# Substitutions in a minibinder against a fatty acyl-CoA reductase

## The starting design

The target was a fatty acyl-CoA reductase sequence from Reduviidae, the assassin bugs, possibly a single domain of the enzyme. The binder was a three-helix protein of 65 residues. All structures and outcomes here were computed, and none was tested experimentally.

Target sequence: MSVREWYKGKNVLLSGGTGFMGKVLVEKLLRSCTDIGTIFIICRSKRGVNPSQRIADFAKLPLFAPLLKQNPKALQKLIAIEGDITEEDLGLKPEVKQKLQQNVNIIFHVAASLKLEAGLKEAVDFNLKGTKRMLELALGIKNLEGVQHKTTVTSGGDSGHHLQQKIPYKLWLDSAPFYRYF

Starting binder: DRRMSADVREELEELIEEALKKNGKSAAEAISAITSLLLEFSGTEGVSIEEVFDFAIEVVREYSQ

Predicted complex (target, then binder):
């Protein structure tokens, strides 16, 4: 089964989708997997811009320009979900959580950028607990077929290192033993 | 999901501390390695993800004191 066929009709939940690596992942999914379902992106308001507007602003980015030229409606598959990975239940209202758990097939947990200089306390409070909260949501998803965890590391400022780990999903979620990389 | 026995907790704690020691220059790399370890450990030992992560959070916090 090809990667494109595997994603056909599949609904995705994405954390970190407004970060650099998250945007790259969104663009690749929309470009390479044109029959993908809905991509739900968890994000919070930032600098007075609500989640829906933050996702709508993707259309203005050079990263998405070639995709939109080829497929002007590509970003309509994106739905913003207001949430906060630092809060219990990801800051989701119960009805939103339930709707995601009924409809999501695939999770991409793209951890927020960690500064290379970050201490262990900060990394635990933000990234380890954030991953735990995403996985707790995942355990209630009715038709979960895959989970992927990626971490991005930065050394303060605009530069950084990208760390990517493939979660051995098969070990505790038998229904989705494989992800295909693009 | 199983509860973690004292022996299982001791084994997991040693693995977490080894990952912290091995990745001592980068908290981000250490936590990334620990996340992978916890997922594999939970799957292999049949212990709940919640219990494994809660325990690991406490181990890492104690280590950083």
């Amino acid at each position: 089964m090809s990667v494109r066929e595997w994603y056909k009709g599949k609904n995705v939940l994405l954390s970190g989708g407004t970060g650099f690596m998250g945007k790259v992942l969104v663009e690749k999914l929309l470009r390479s997997c044109t029959d993908i379902g809905t991509i739900f992106i968890i994000c919070r308001s930032k600098r007075g811009v609500n989640p829906s507007q933050r996702i709508a602003d993707f259309a203005k980015l050079p990263l998405f320009a070639p995709l939109l030229k080829q497929n002007p409606k590509a970003l309509q598959k994106l739905i913003a979900i207001e949430g906060d990975i630092t809060e219990e239940d990801l800051g989701l209202k119960p009805e939103v959580k339930q709707k995601l758990q009924q409809n999501v097939n695939i999770i991409f947990h793209v951890a927020a950028s960690l500064k290379l200089e970050a201490g262990l306390k900060e990394a635990v409070d933000f990234n380890l607990k954030g991953t735990k909260r995403m996985l707790e949501l995942a355990l209630g998803i009715k038709n979960l077929e895959g989970v992927q965890h990626k971490t991005t590391v930065t050394s303060g400022g605009d530069s950084g290192h990208h760390l990517q780990q493939k979660i051995p999903y098969k070990l505790w979620l038998d229904s989705a033993p494989f992800y295909r990389y693009f | 999901d199983r509860r973690m026995s004292a022996d299982v907790r001791e084994e997991l704690e040693e693995l977490i501390e080894e990952a912290l020691k091995k990745n001592g220059k980068s908290a981000a790399e250490a936590i990334s390695a620990i996340t992978s370890l916890l997922l594999e450990f939970s799957g292999t030992e049949g212990v709940s993800i919640e219990e494994v992560f809660d325990f690991a959070i406490e181990v890492v916090r104690e280590y950083s004191q």

The binder lay with its second and third helices against a helical stretch of the target, from L120 to L139. On the second helix, I31 touched target L120, A123 and L128, while L39 touched target L135 and I167. On the third, I49 met target L135 and L139, and F53 rested against target L128, T131, K132 and L135. Binder D54 and R61 formed salt bridges with target K132 and D125, respectively.

Each variant was built from and compared with the template, meaning the best design so far.

## L39->I

L39->I was predicted to render the binder more potent at binding the target. Like leucine, isoleucine packed against target L135 and I167, but the pose shifted. Binder I34 reached target L128, and binder I31 traded target L120 and L128 for V124 and T151. Isoleucine branches closer to the backbone, which may have seated the helix better. This variant became the template.

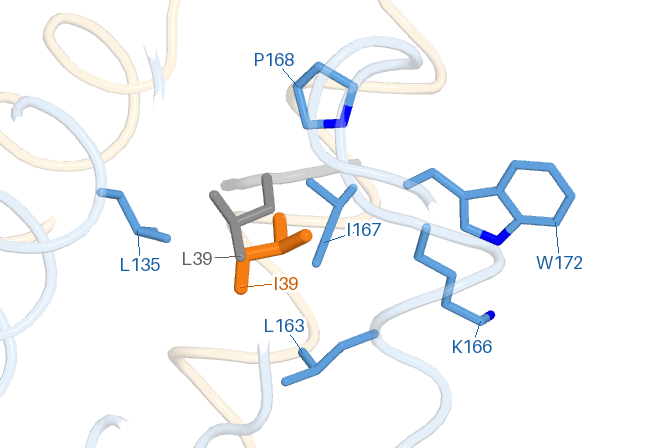
L39->I near target L135 and I167, with the old side chain gray, the new one orange and target residues blue. The close-ups each come from a single predicted structure, whose polar contacts are dashed; the text counts only contacts that most of the models share.

## I31->S

With I31->S, the complex was expected to form more readily. Isoleucine had touched target A123, V124, N127 and T151, whereas serine kept to N127 and hydrogen-bonded with it. Binder L20 and A27 also gained contact with target V124 and A123, respectively. A small hydroxyl group probably suited the polar amide and let the neighboring residues approach. The substitution was carried forward.

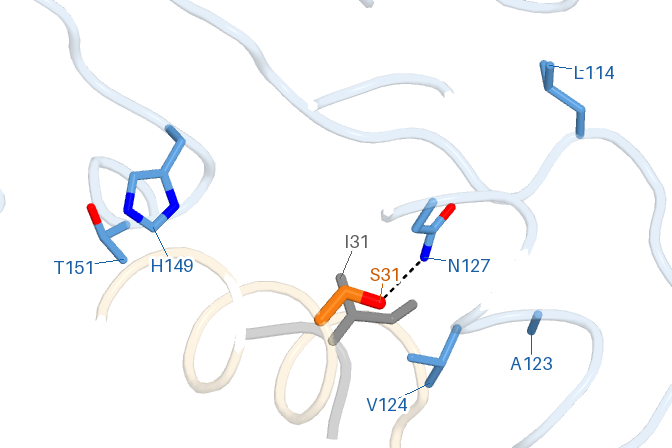
I31->S among target A123, V124, N127 and T151.

## G24->I, S36->D and E50->T

Taken together, G24->I, S36->D and E50->T might well tighten binding, according to the prediction. In a shifted pose, I24 packed against target L120, which glycine had only grazed. D36 kept serine's hydrogen bond to target H149 but lost its contact with target L163. T50 hydrogen-bonded to target E136, where glutamate had placed one negative charge beside another. Relief of that repulsion was a plausible benefit, but this variant could not apportion credit. All three substitutions entered the template.

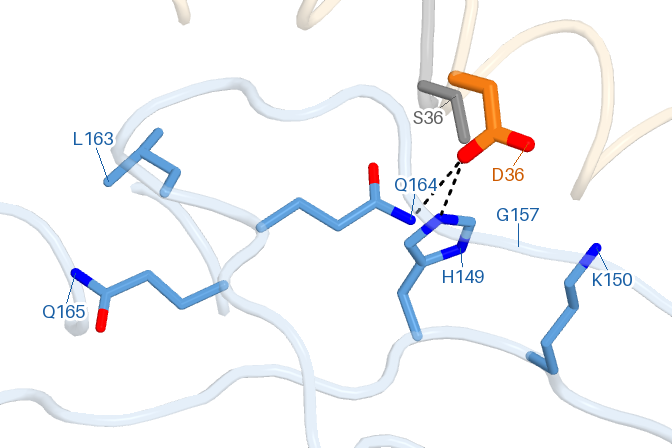
S36->D near target H149, K150 and L163.

## I49->Y

The I49->Y variant looked like a far worse binder than the template in the model. Isoleucine had nestled against target L135 and L139, while tyrosine found no lasting contact. Its large, polar-tipped ring probably fitted poorly against these two leucines. The template kept I49.

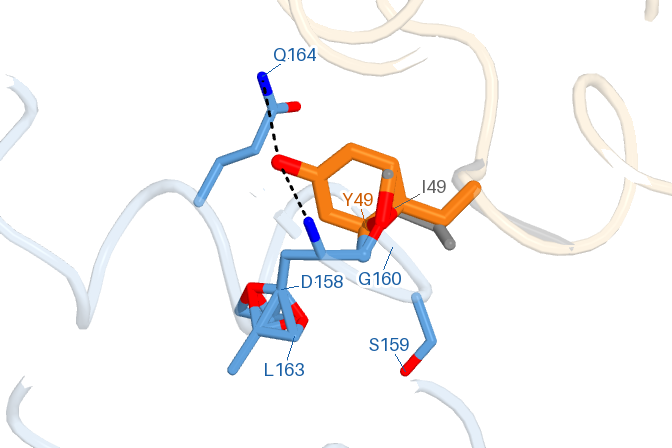
I49->Y, with the old binder laid onto the new pose, near target D158, S159 and L163.

## D1->H

D1->H left the binder's predicted potency about the same. Neither residue at the amino terminus made a stable contact with the target, so the lost charge presumably mattered little. D1 was retained.

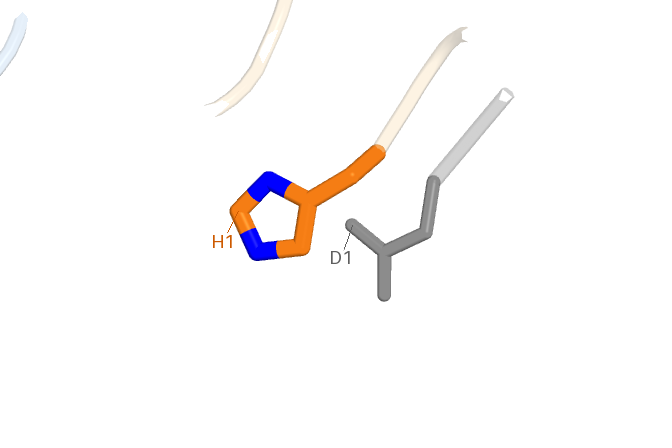
D1->H, with no target residue near enough to draw.

## S31->T, F53->L and V60->I

With S31->T, F53->L and V60->I, the complex was expected to form far less readily. T31 preserved the hydrogen bond to target N127 and added contacts with target A123, V124 and L128. L53 held target L128 and K132 but lost T131 and L135, which phenylalanine had reached. I60 stayed on target V124 and exchanged K121 for L120.

The pose shifted, and the contacts of binder L20, A27 and I34 gained in earlier variants were lost, although others formed. Crowding at position 31 or thinner packing at 53 could have been responsible, but neither was isolated. The template was unchanged.

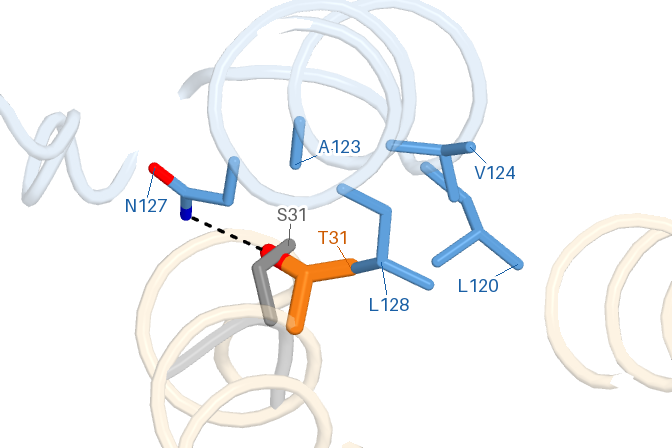
S31->T, with the old binder laid onto the new pose, beside target V124, N127 and L128.

## A28->G

Taken alone, A28->G might well leave predicted binding about as tight as the template's. Alanine and glycine both merely brushed target N127 and T151, suggesting that the methyl group contributed little. A28 stayed.

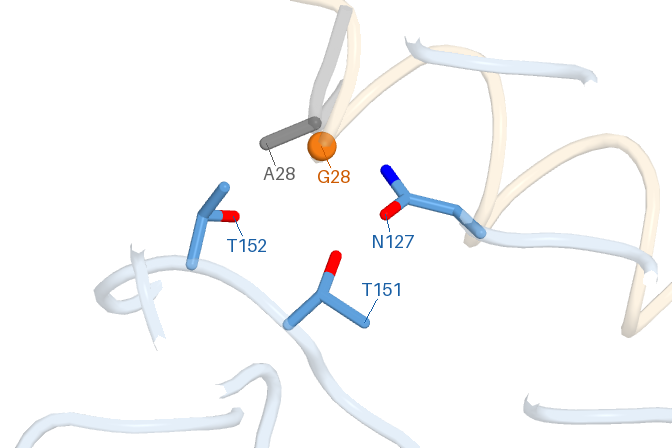
A28->G near target N127, T151 and T152.

## N23->D

The N23->D variant was modelled as a worse binder than the template. Asparagine had lightly touched target L120, and aspartate made no steady contact. A charge may have been unwelcome near that leucine, but so faint a contact hardly explained the result. N23 was kept.

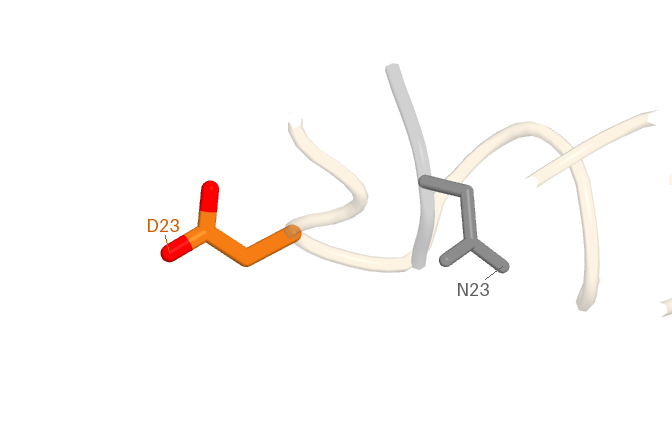
N23->D, with the old binder laid onto the new pose and no target residue near enough to draw.

## I24->Y

I24->Y rendered the binder far less potent in the prediction. Tyrosine did not take over isoleucine's contact with target L120, and the pose moved. Binder V60 gained target D125, but binder L20 left target V124, I39 left target L135, and T50 lost its hydrogen bond to target E136. These distant losses suggested that the bulky ring had disturbed the whole fit. The variant was discarded.

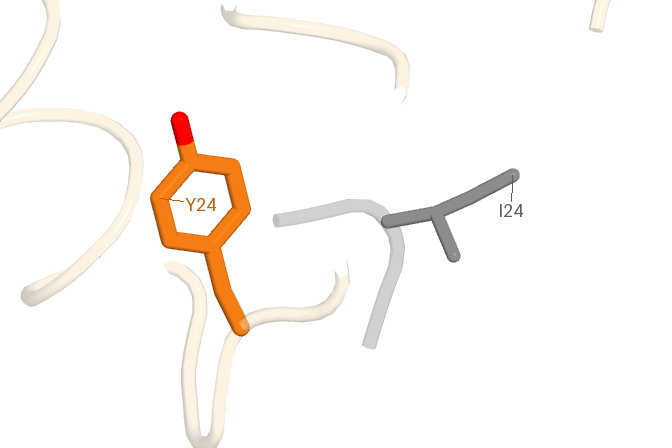
I24->Y, with the old binder laid onto the new pose and no target residue near enough to draw.

## S31->D

After S31->D, the complex was predicted to form less readily. Aspartate still touched target N127, but without serine's hydrogen bond. As the pose shifted, binder A27 lost target A123, I49 lost target L139, and D36 lost its hydrogen bond to target H149. Burying a carboxylate in this partly hydrophobic site was probably costly. S31 remained.

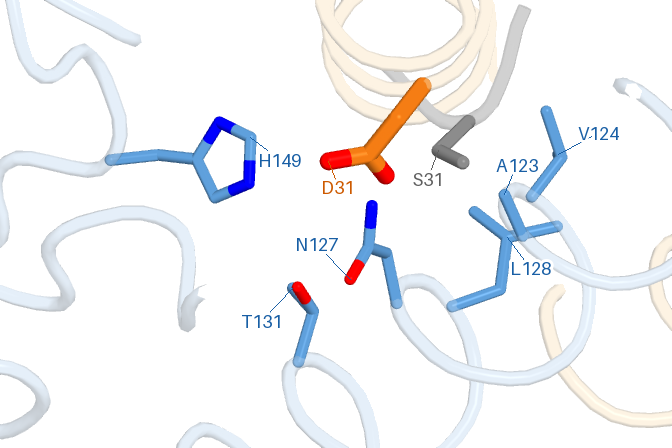
S31->D among target V124, N127, L128 and H149.

## A27->I

On its own, A27->I might well loosen binding, the model indicated. Isoleucine kept alanine's contact with target A123 and added L120, while binder V60 gained target D125. The extra contacts did not account for the decline, though the larger side chain may have crowded a close approach. The template kept A27.

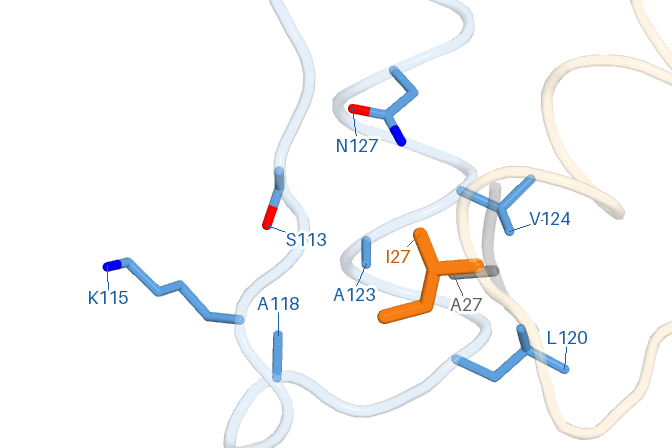
A27->I near target L120, A123 and V124.

## I24->S, G43->R and Q65->P

The variant with I24->S, G43->R and Q65->P looked like neither a better nor a worse binder in the prediction. Serine only skimmed target L120, where isoleucine had packed. Positions 43 and 65 had no stable target contact before or after. The packing by I24 thus appeared dispensable, unless the other changes compensated. None was adopted.

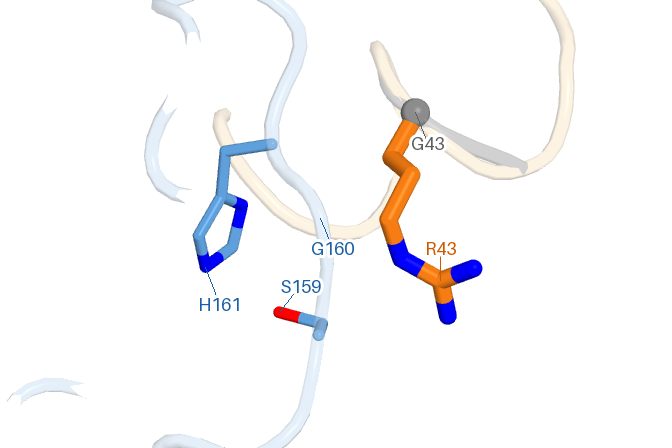
G43->R, with the old binder laid onto the new pose, near target S159, G160 and H161.

## I24->G

I24->G made the binder neither more nor less potent, as computed. Restoring glycine reduced the contact with target L120 to a graze. The earlier gain from G24->I, S36->D and E50->T therefore probably came from one or both of the latter two. Position 24 seemed to accept small residues as well as isoleucine, but not tyrosine's ring. The template retained I24.

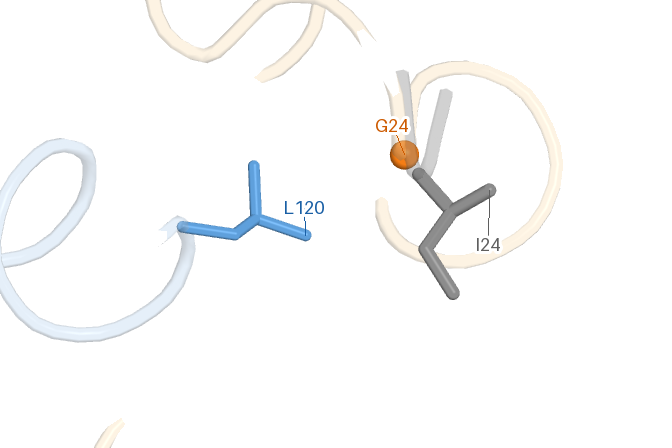
I24->G beside target L120.

## G43->I, D54->P and A56->R

With G43->I, D54->P and A56->R, the complex was expected to form far less readily. The model could not place this binder reliably, so its contacts were unknown. In the template, G43 had no steady target contact, D54 formed a salt bridge with target K132, and A56 lay just within reach of target L128. Proline would remove that salt bridge and could kink the third helix, while arginine would put a bulky charge near a leucine. The individual effects were not separable, and the variant was dropped.

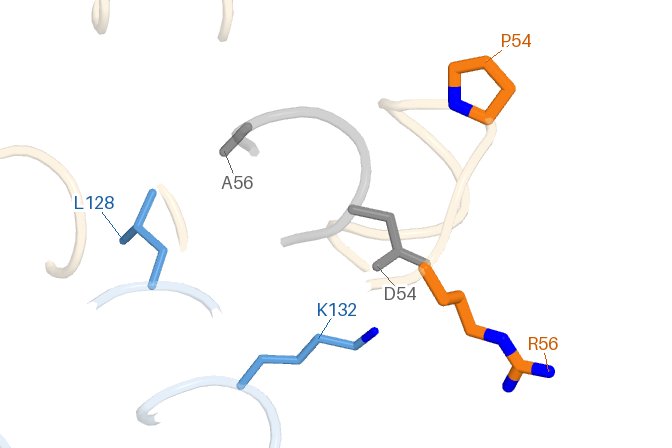
A56->R and D54->P, laid onto the earlier design's pose, near target L128 and K132.

## R61->H

Taken alone, R61->H might well bind the target about as tightly as the template, by prediction. Histidine kept the backbone hydrogen bond to target K121. It gave up arginine's salt bridge with target D125, but also escaped the nearby positive charge of target K129. The two effects may have cancelled. R61 stayed.

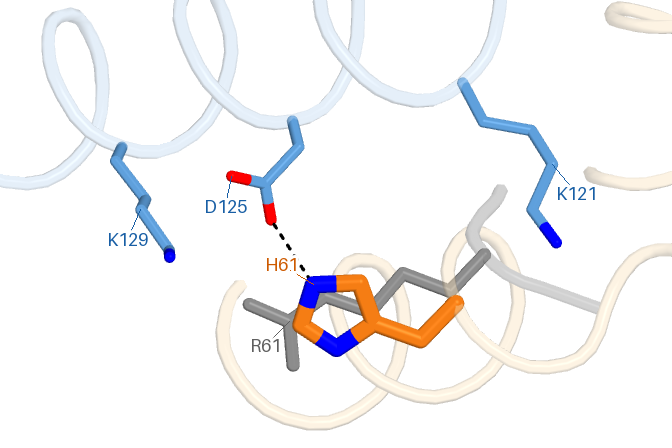
R61->H near target K121, D125 and K129.

## I39->L, S42->N and G43->P

The variant with I39->L, S42->N and G43->P looked like a worse binder in the model. Isoleucine had packed against target L135, but leucine only brushed target L135, H149 and L171. Position 42 remained without stable contact, and P43 just reached target Y169. Binder D54 and Y63 gained packing against target K132 and K121, respectively. The decline agreed with the earlier preference for I39, although N42 or a helix-distorting proline could also have contributed. The template was unchanged.

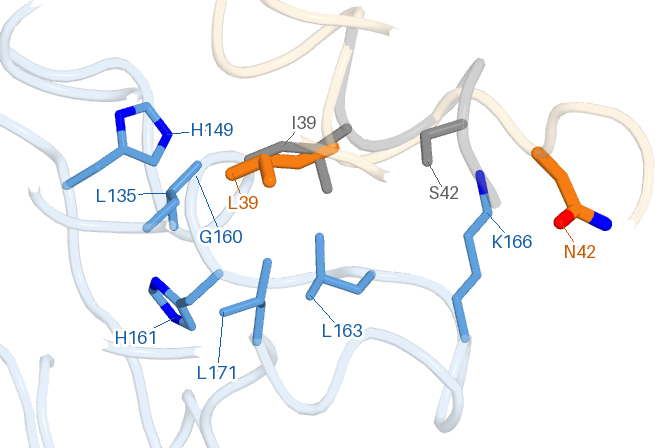
I39->L and S42->N near target L135, H149, H161 and L171.

## The final design

The best design carried G24->I, I31->S, S36->D, L39->I and E50->T. It was predicted to bind far better than the starting design, and its interface was modelled with confidence.

Final binder: DRRMSADVREELEELIEEALKKNIKSAAEASSAITDLLIEFSGTEGVSITEVFDFAIEVVREYSQ

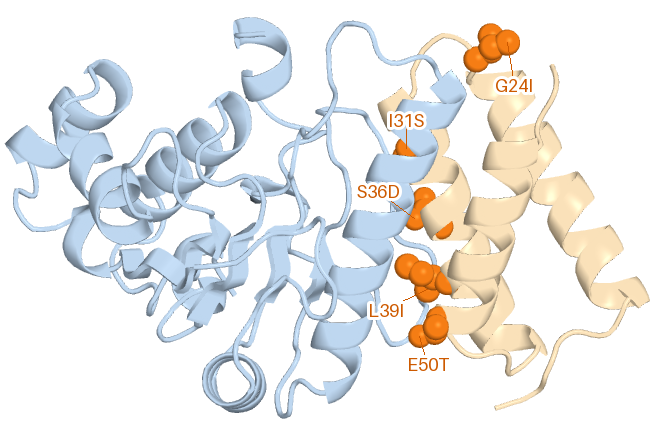
The whole final complex, with the target pale blue, the binder pale orange and side chains that differ from the start as orange spheres.

## What this target wants from a binder

The predictions favored hydrophobic side chains along the target's helical face. Isoleucine suited binder positions 39 and 49, both against target L135, with I49 also reaching L139. Binder F53 spanned target L128 to L135, flanked by I34 and I57 on target L128, while L20 and V60 covered target V124. These supporting residues were not tested singly.

Near target A123 and N127, the predictions favored small residues: alanine at binder position 27 and a hydrogen-bonding serine at 31. The best design also paired binder D36 with target H149, T50 with target E136 and D54 with target K132, though their separate contributions remained unresolved. The tested changes at binder positions 1, 28 and 61 mattered little, as did shrinking position 24.

The predictions disfavored tyrosine at binder positions 24 and 49, aspartate at 23 and 31, and isoleucine at 27 and 31. Both variants that put proline into a helix also fared worse, though each carried other substitutions. Overall, they favored side chains matched to the available space and polarity over those that simply touched more of the target.